# Design review: a minibinder against a putative glutamine amidotransferase from Balneolales

Target sequence: MSKRPNIGVTGPDKGGQAAWWFTWFAIFIHGGRAIRIRPQEGIPDDDIHGLVIGGGADINPTYYRSDEVKDLLSEDQDVSGLRQFFIYLATIFFFPFIYLIRKMFSTSASGVDKERDELEFTILKQALDKGIPILGICRGAQLINIHLGGTLHGDISNYYTEQPQVKTVWPKKKVRLAAESILHRILGHQFVWVNALHNQAVDTLGSDLKIVAREENGVVQAVEHESRDFVLGVQWHPEYMPQIPPQRRIFQKLVGEARIFLSRSK

Starting binder sequence: SEELENALEALDIFAEIFKNSEDAKEMKEAIEKFKEILRNGGNDKEFYELLKDFIKKTNGTPDSLFFLHMMTIIFLIVTD

Modelled complex:
């Protein structure tokens, strides 16, 4: 088998453990090697063949709903329905964390981890200069846009006319994908439901970017570079949907492009 | 398959990460059983019984719930 390409994954010095493990897993199962990049440690000595600019949100295990899970597993299940039961079980773990993640992004819209931002802009510039494939997740999509000269809306909450349902397992957004985009080829549908958890969105677009996903209300959900093989920013969290094959394929494509870069750079 | 081999290797990495957890023994035992289930084609009933046994033994601690979630995801991926 071919050598595992090194995929840098940015994140904060403190927290971000669940985001790290889910992103690491998504990279690992597709044959990559994730390298954690944090401000304290700085830019790694390792050669980087792909880059993930991670979201800021962490999932704290203490927020899992132990009583609900224990109750579900204490009951006998019809064997013929077990696959759907496993999908349901994998889905419900995120409800409390999604709610808290939305709150964290609301408060952090005015607060910035300057050391993380500086590191991420530095490594993003290096990756773009070298032609390294890049995935930006949530804040990472925004950073790609800003680096290329775009702007963000400061608060997009006024684009929404309904209160989020606290009882829903996922606060989902319906997104239309641009035909002929890398993202559309990966996801395989014109419309998809995503776990969008953000207060900020792209306002004006950076140079050489194109919009490849929008909500029905016009909020931008994904951008990609017009000419690079893989520079993609998504506002949702595909790392938290590994049970959904199209969402896993985002990481599969990233690792594949990183493997191509590795082979060219010999 | 490559997904299966990567999943088996990932489980060993998780065991090492959680070696100091209060549930480390139960996780290690669950991993051994889970690997066997995956190698034998991923029987749904056997995996369900593994989850029931695991949650009962760990009484739903935060680490055990995270690990249960990861096992469920791995099962869905490998048996897809």
């Amino acid at each position: 088998m071919s050598k595992r390409p090194n995929i840098g994954v940015t994140g904060p010095d403190k927290g971000g453990q669940a985001a790290w493990w889910f992103t690491w897993f998504a990279i690992f199962i597709h044959g990559g090697r994730a390298i954690r990049i944090r401000p304290q440690e700085g830019i790694p000595d390792d050669d980087i063949h792909g880059l993930v600019i991670g979201g800021g949100a962490d999932i704290n295990p203490t927020y899992y709903r132990s009583d609900e899970v224990k109750d579900l597993l204490s009951e006998d299940q019809d064997v013929s329905g077990l696959r759907q039961f496993f999908i349901y079980l994998a889905t419900i773990f995120f409800f409390p964390f999604i709610y808290l993640i939305r709150k964290m992004f609301s408060t952090s819209a005015s607060g910035v981890d300057k050391e993380r931002d500086e590191l991420e802009f530095t490594i993003l510039k290096q990756a773009l200069d070298k032609g390294i494939p890049i995935l930006g997740i949530c804040r990472g999509a925004q950073l790609i846009n800003i680096h290329l000269g775009g702007t963000l809306h400061g608060d997009i909450s006024n684009y929404y006319t309904e209160q989020p349902q606290v009882k829903t397992v996922w606060p989902k957004k319906k997104v239309r994908l641009a035909a002929e985009s890398i993202l559309h080829r990966i996801l395989g549908h014109q419309f998809v439901w995503v776990n969008a958890l953000h207060n900020q969105a792209v306002d004006t677009l950076g140079s050489d970017l194109k919009i490849v996903a929008r909500e029905e209300n016009g909020v931008v959900q994904a951008v990609e570079h017009e000419s690079r093989d893989f520079v993609l920013g998504v506002q949702w969290h595909p790392e938290y949907m590994p049970q959904i094959p199209p969402q896993r394929r985002i990481f599969q494509k990233l690792v594949g492009e990183a493997r191509i870069f590795l082979s060219r750079s010999k | 398959s490559e997904e299966l081999e990567n999943a088996l290797e990932a489980l060993d990495i998780f065991a090492e990460i959680f070696k100091n957890s209060e549930d480390a023994k139960e996780m290690k035992e669950a991993i051994e059983k889970f690997k066997e289930i995956l190698r034998n084609g991923g029987n749904d009933k056997e995996f369900y019984e593994l989850l029931k046994d695991f949650i009962k033994k760990t009484n739903g601690t935060p680490d055990s719930l995270f690990f249960l979630h990861m096992m469920t995801i791995i099962f869905l991926i490998v048996t897809d």

Nothing here is measured in a lab: the structures and the effect of each change are computed predictions.

## 1. Leu65Phe

Leu65Phe leaves predicted binding about the same. In binder helix 4, Leu65 already lies against the target's Tyr64, Ser66, Val69 and Phe93. The ring keeps these partners and reaches target Lys70, but binder Asn59 loses its hydrogen bond to that lysine, so gain and loss may cancel. The starting design remains the incumbent, the best so far and the basis for the next mutant.

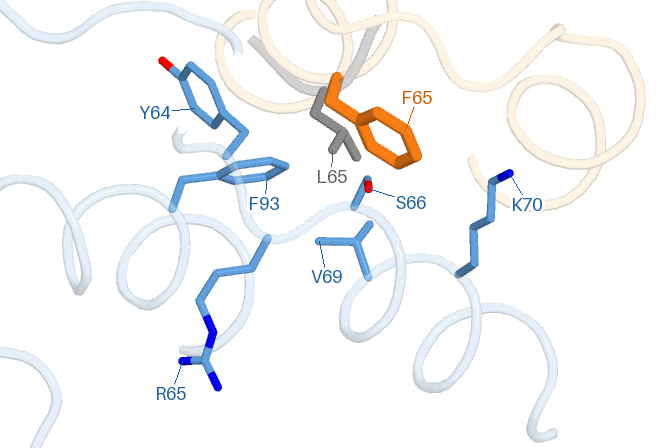
Leu65Phe, with the old side chain in gray, the new one in orange, and target residues including Tyr64, Val69, Lys70 and Phe93 in blue. Throughout, dashed lines are the polar contacts of just the one model drawn; a bond that most other predictions lack is treated as absent in the text.

## 2. Phe75Tyr

With Phe75Tyr, predicted binding is stronger, and this mutant becomes the incumbent. Either ring at this helix 4 position rests on target Phe86, and the added hydroxyl makes no hydrogen bond to the target. Elsewhere, binder His69 picks up target Tyr64, while binder Ala10 loses target Trp24 and Phe25. These contacts do not clearly explain the gain.

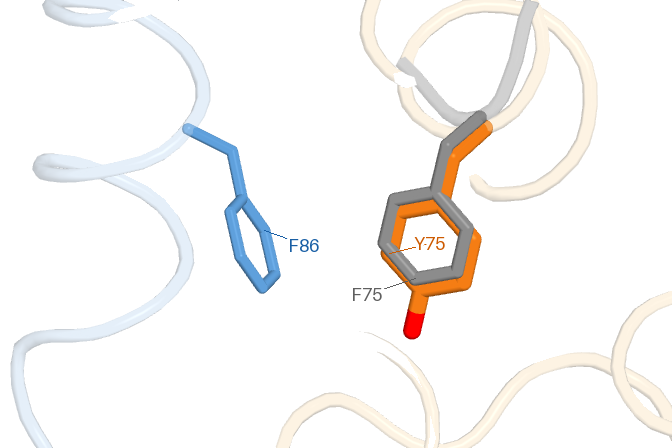
Phe75Tyr beside target Phe86.

## 3. Glu3Tyr

Glu3Tyr strengthens predicted binding and is carried forward. The glutamate, near the start of binder helix 1, only grazes target Ile29. Tyrosine packs against the target's Ile29, His30 and Arg248 and hydrogen-bonds to the latter two. It probably suits this mixed patch because its ring covers nonpolar surface while its hydroxyl meets polar groups. Binder Leu76 also gains contact with target Gln243.

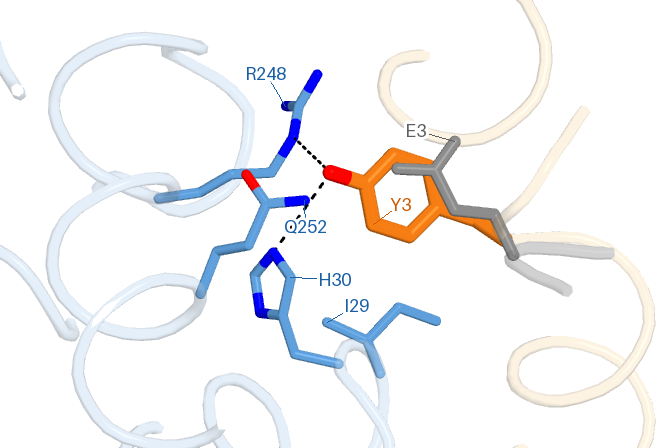
Glu3Tyr with target Ile29, His30, Arg248 and Gln252.

## 4. Met70Asp

Predicted binding is far weaker with Met70Asp, so the incumbent stays. Methionine extends from binder helix 4 onto the target's Phe22 and Phe25, whereas aspartate holds no consistent contact with the target. The likely cost is twofold: hydrophobic packing disappears, and a charge that prefers water arrives beside an aromatic surface.

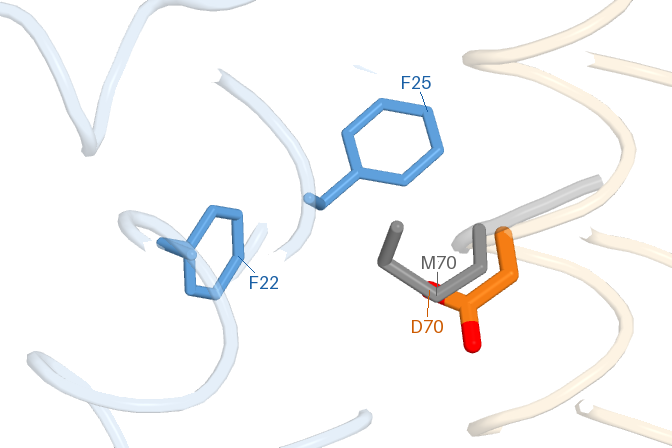
Met70Asp with target Phe22 and Phe25.

## 5. Lys52Val + Phe66Ser

Together, Lys52Val + Phe66Ser make no appreciable difference to predicted binding, and neither is kept. In binder helix 3, valine touches target Leu73 just as lysine does. In helix 4, Phe66 lies on the target's Phe22 and Tyr64; serine instead meets target Pro96 and Leu100, hydrogen-bonding to the proline's backbone. The new contacts may compensate for the old, though this pair cannot separate the effects of its changes.

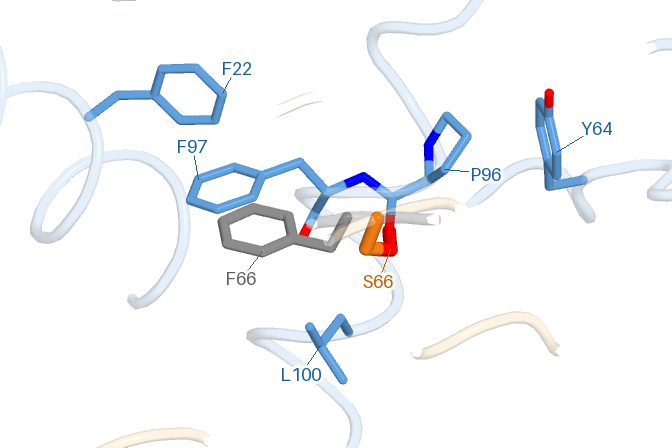
Phe66Ser with target Phe22, Tyr64, Pro96, Phe97 and Leu100.

## 6. Lys45Ile

The Lys45Ile mutant is level with the incumbent in predicted binding and is set aside. Lysine in binder helix 3 only brushes the target's Val79 and Leu82, while isoleucine settles against Val79. Nothing else shifts, which suggests that a small hydrophobic contact at this edge of the interface is worth little.

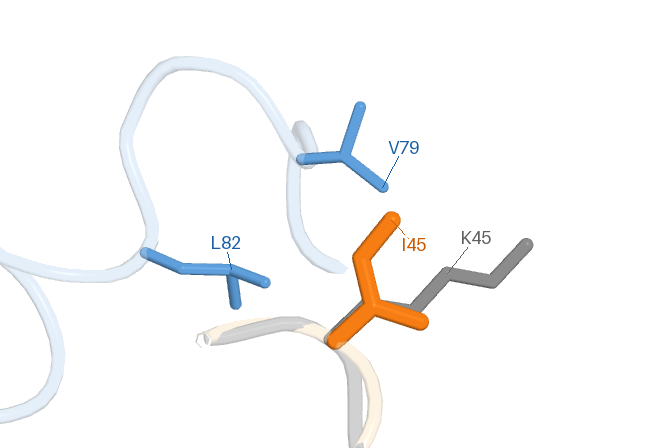
Lys45Ile near target Val79 and Leu82.

## 7. Ala10Met

Ala10Met has essentially no effect on predicted binding, and alanine stays. From binder helix 1, it already contacts the target's Trp24, Phe25 and Phe28, and the longer methionine adds Ile29. However, binder Tyr3 loses its hydrogen bond to target Arg248, and binder Leu76 leaves target Gln243. The site appears to accept bulk, perhaps at some expense to neighboring contacts.

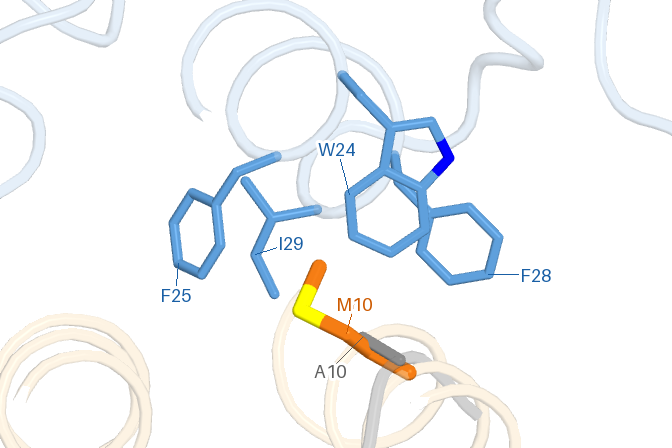
Ala10Met with target Trp24, Phe25, Phe28 and Ile29.

## 8. Tyr3Glu + Ala10Met

Tyr3Glu + Ala10Met makes predicted binding much weaker, and the pair is dropped. Binder Met10 has the same partners as in mutant 7. The restored Glu3, however, only skims the target's Ile29 and His30, with no hydrogen bond to His30 or Arg248. Since Ala10Met alone is neutral, the loss points to removal of the tyrosine. A new salt bridge from binder Glu2 to target Arg259 does not make up for it.

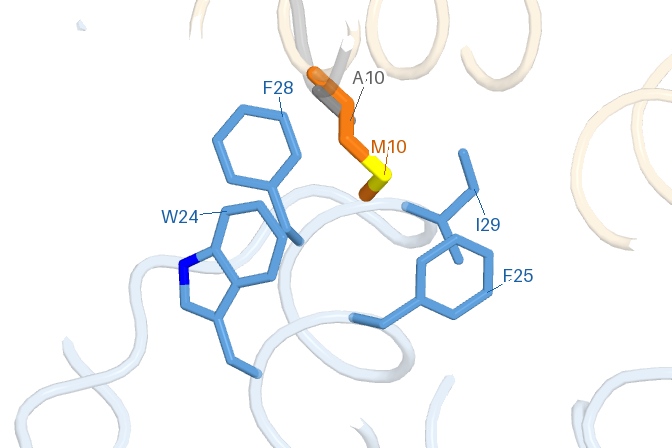
Ala10Met in the double mutant, with target Trp24, Phe25, Phe28 and Ile29.

## 9. Tyr3Asp

With Tyr3Asp, predicted binding is far weaker than the incumbent's, so tyrosine is retained. The short aspartate hardly reaches target Ile29 and gives up both packing and hydrogen bonds with the target's His30 and Arg248. Binder Leu76 and Ile77 also lose target Gln243 and Pro242, respectively. An acid might seem a natural partner for the arginine, but neither acid tried here forms that salt bridge. Reach and ring surface probably matter more than charge.

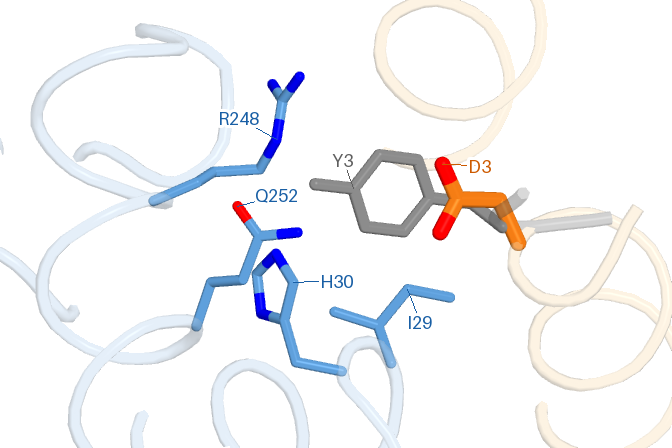
Tyr3Asp with target Ile29, His30, Arg248 and Gln252.

## 10. Phe66Ser

On its own, Phe66Ser leaves predicted binding roughly unchanged and is not adopted. As in mutant 5, the binder trades ring packing on the target's Phe22 and Tyr64 for contact with target Pro96 and a hydrogen bond to its backbone. The ring thus seems dispensable when a small polar side chain finds another partner.

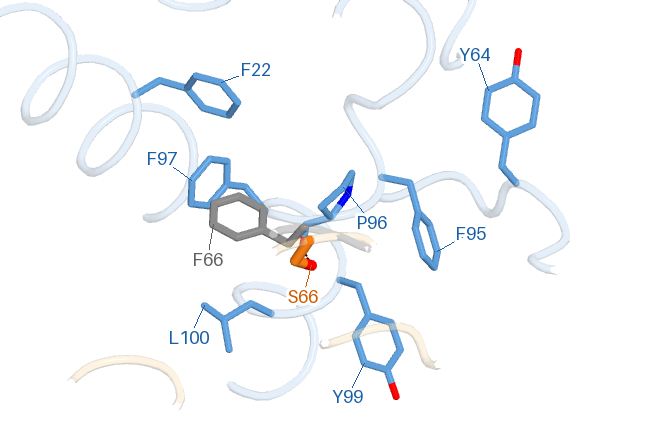
Phe66Ser with target residues including Phe22, Tyr64, Pro96 and Leu100.

## 11. Ile74Leu

Ile74Leu weakens predicted binding, and the incumbent stands. Both isomers touch target Phe25 from binder helix 4. Around that ring, binder Ile73 gains contact and binder Ala10 loses it, which does not clearly account for the result. Isoleucine branches closer to the backbone than leucine, and that shape may simply fit better here.

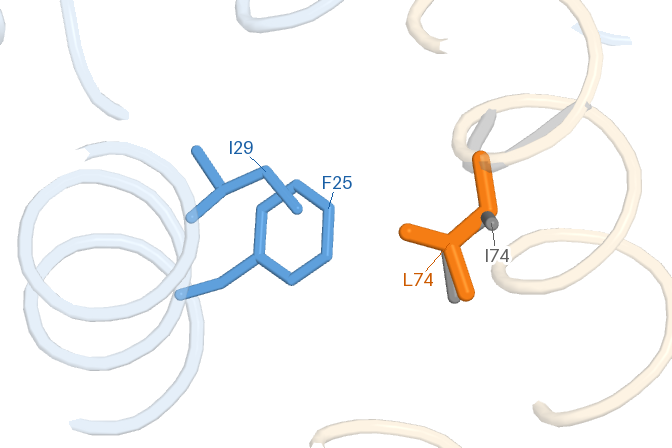
Ile74Leu beside target Phe25 and Ile29.

## 12. Phe14Leu

Predicted binding holds steady with Phe14Leu, which is not carried forward. Phenylalanine in binder helix 1 meets the target's Trp24 and Phe25. Leucine meets target Trp21 instead, while binder Ile73 picks up target Phe25. This broad aromatic patch apparently allows more than one hydrophobic arrangement.

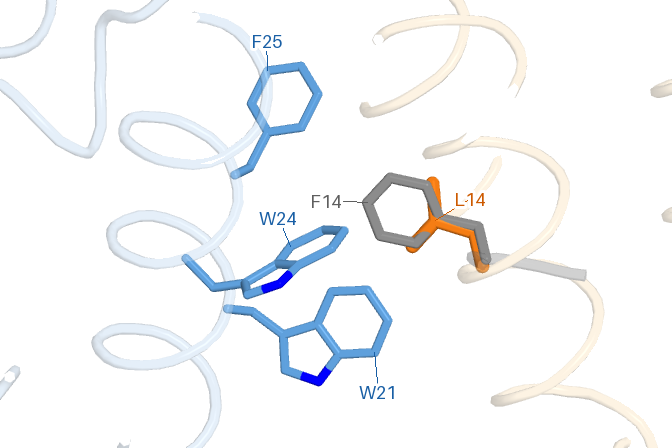
Phe14Leu with target Trp21, Trp24 and Phe25.

## 13. Ile13Leu + Phe66Tyr

The combination Ile13Leu + Phe66Tyr gives weaker predicted binding and is discarded. In binder helix 1, Leu13 preserves the isoleucine's contacts with target Trp24 and Phe28. Binder Tyr66 keeps target Tyr64 but loses target Phe22. The contacts make position 66 the likelier cause, although this mutant alone cannot establish that.

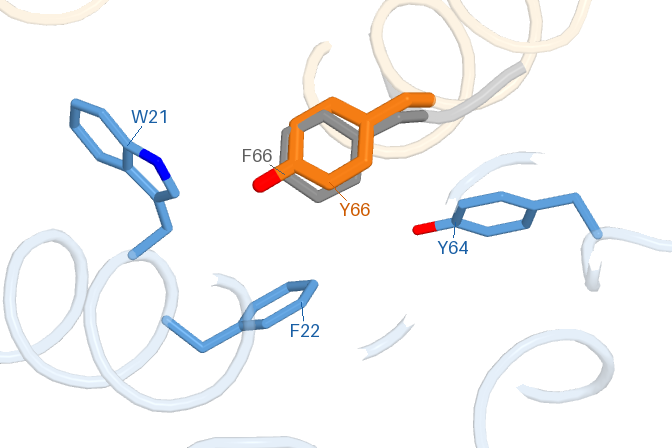
Phe66Tyr with target Trp21, Phe22 and Tyr64.

## 14. Leu68Tyr + Ile77Trp

For Leu68Tyr + Ile77Trp, both in binder helix 4, predicted binding is much weaker. Tyr68 keeps target Phe93 and exchanges target Leu89 for Val69 and Leu73. Trp77 retains the target's Phe25, Pro242 and Arg248, adds Ile29 and His30, and hydrogen-bonds to the Pro242 backbone.

Meanwhile, binder Tyr3 loses both its packing and its hydrogen bond with target Arg248. The bulky tryptophan may intrude on the patch Tyr3 occupies, but neither change is tested alone. The incumbent is retained.

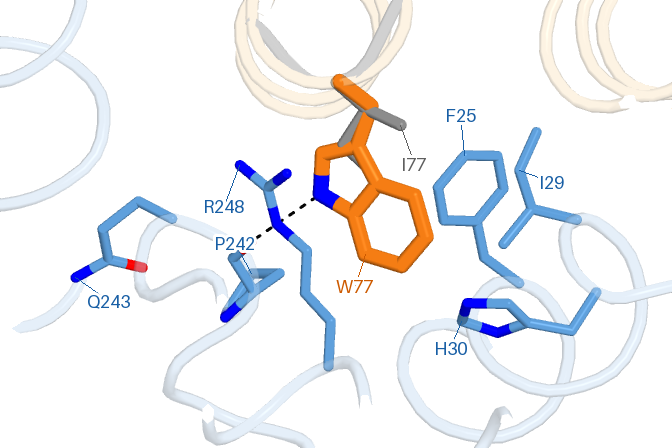
Ile77Trp with target Phe25, Ile29, His30, Pro242, Gln243 and Arg248.

## 15. Phe66Tyr

Phe66Tyr by itself makes predicted binding weaker, so phenylalanine stays. The new ring still touches target Tyr64 but swaps target Phe22 for Pro61. This change could account for mutant 13 without any harm from Ile13Leu. Losing Phe22 cannot be the whole reason, since serine loses it at no evident cost. More plausibly, tyrosine's extra length fits poorly, and its hydroxyl finds no compensating hydrogen bond on the target as serine's does.

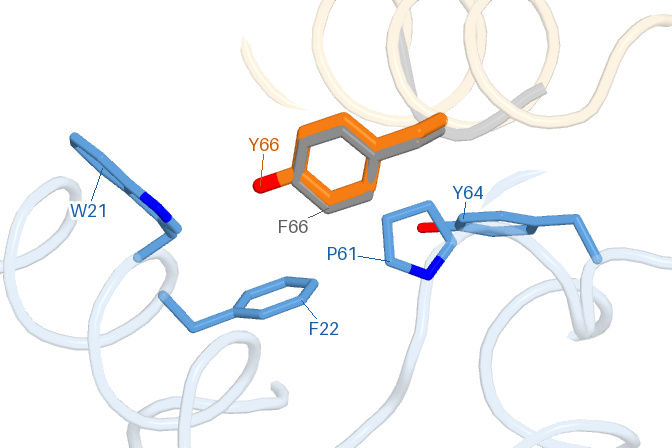
Phe66Tyr with target Trp21, Phe22, Pro61 and Tyr64.

## 16. Asn6Pro

Asn6Pro is neutral for predicted binding, and the incumbent carries on. Asparagine in binder helix 1 hydrogen-bonds to target Arg4 and to the backbone of target Ile29. Proline forfeits both bonds but still leans on Ile29. Those bonds seem to add little, and proline's tendency to disrupt helices brings no visible penalty this near the start of the chain.

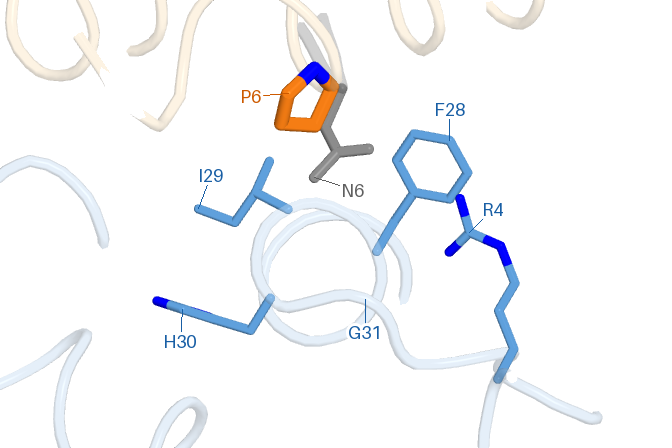
Asn6Pro with target Arg4, Phe28, Ile29, His30 and Gly31.

## 17. Asn59Lys + Leu68Phe

Asn59Lys + Leu68Phe yields stronger predicted binding, and both changes are kept. In a binder loop, Lys59 gives up the asparagine's hydrogen bond to target Lys70 and finds no lasting partner on the target. In helix 4, Phe68 keeps the leucine's contacts with target Leu89 and Phe93 and extends to target Val69 and Leu73. Binder Ile55 also gains target Val69.

Fuller packing of this hydrophobic patch is a plausible explanation, and unlike the tyrosine in mutant 14, phenylalanine stays on target Leu89. Without single mutants, though, the credit belongs to the pair.

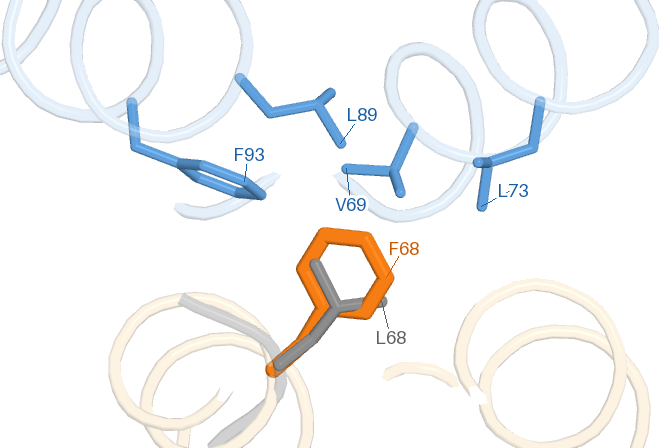
Leu68Phe with target Val69, Leu73, Leu89 and Phe93.

## The final design

Mutant 17 is the best design overall, carrying Glu3Tyr + Asn59Lys + Leu68Phe + Phe75Tyr. Its predicted binding is far stronger than the starting design's, and its interface is modelled with confidence.

Final binder sequence: SEYLENALEALDIFAEIFKNSEDAKEMKEAIEKFKEILRNGGNDKEFYELLKDFIKKTKGTPDSLFFFHMMTIIYLIVTD

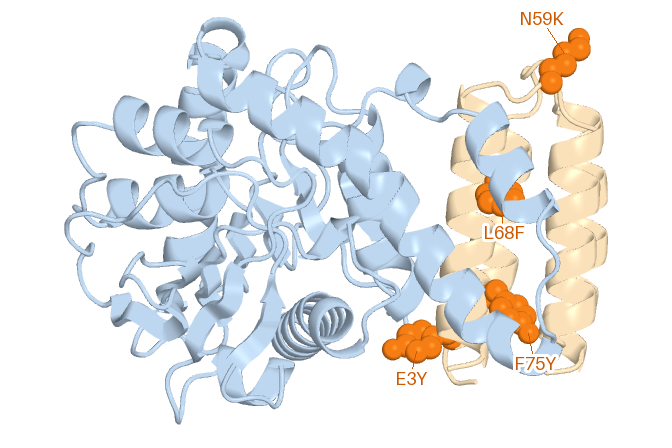
The whole final complex, with the target in pale blue, the binder in pale orange, and side chains that differ from the start as orange spheres.

## What this target wants

The predictions favor a largely hydrophobic binder face with well-placed polar groups. The clearest preferences are tyrosine at binder position 3, against the target's Ile29, His30 and Arg248, and a nonpolar side chain such as methionine at 70, against target Phe22 and Phe25. Isoleucine is preferred to leucine at binder position 74, and tyrosine to phenylalanine at 75. Phenylalanine at 68 is favored, at least together with lysine at 59.

Binder Tyr48, His69 and Leu76 also pack and hydrogen-bond across the modelled interface, and binder Asp80 forms a salt bridge with target Arg248, but none of these is varied. Binder positions 6, 10, 14, 45, 52 and 65 tolerate the changes tried without benefit, and 66 accepts phenylalanine or serine.

The predictions argue against acids at binder position 3, aspartate at 70, tyrosine at 66, and the pairing of Tyr68 with Trp77. Added bulk looks most promising where it reaches new target surface without displacing a neighbor's contacts.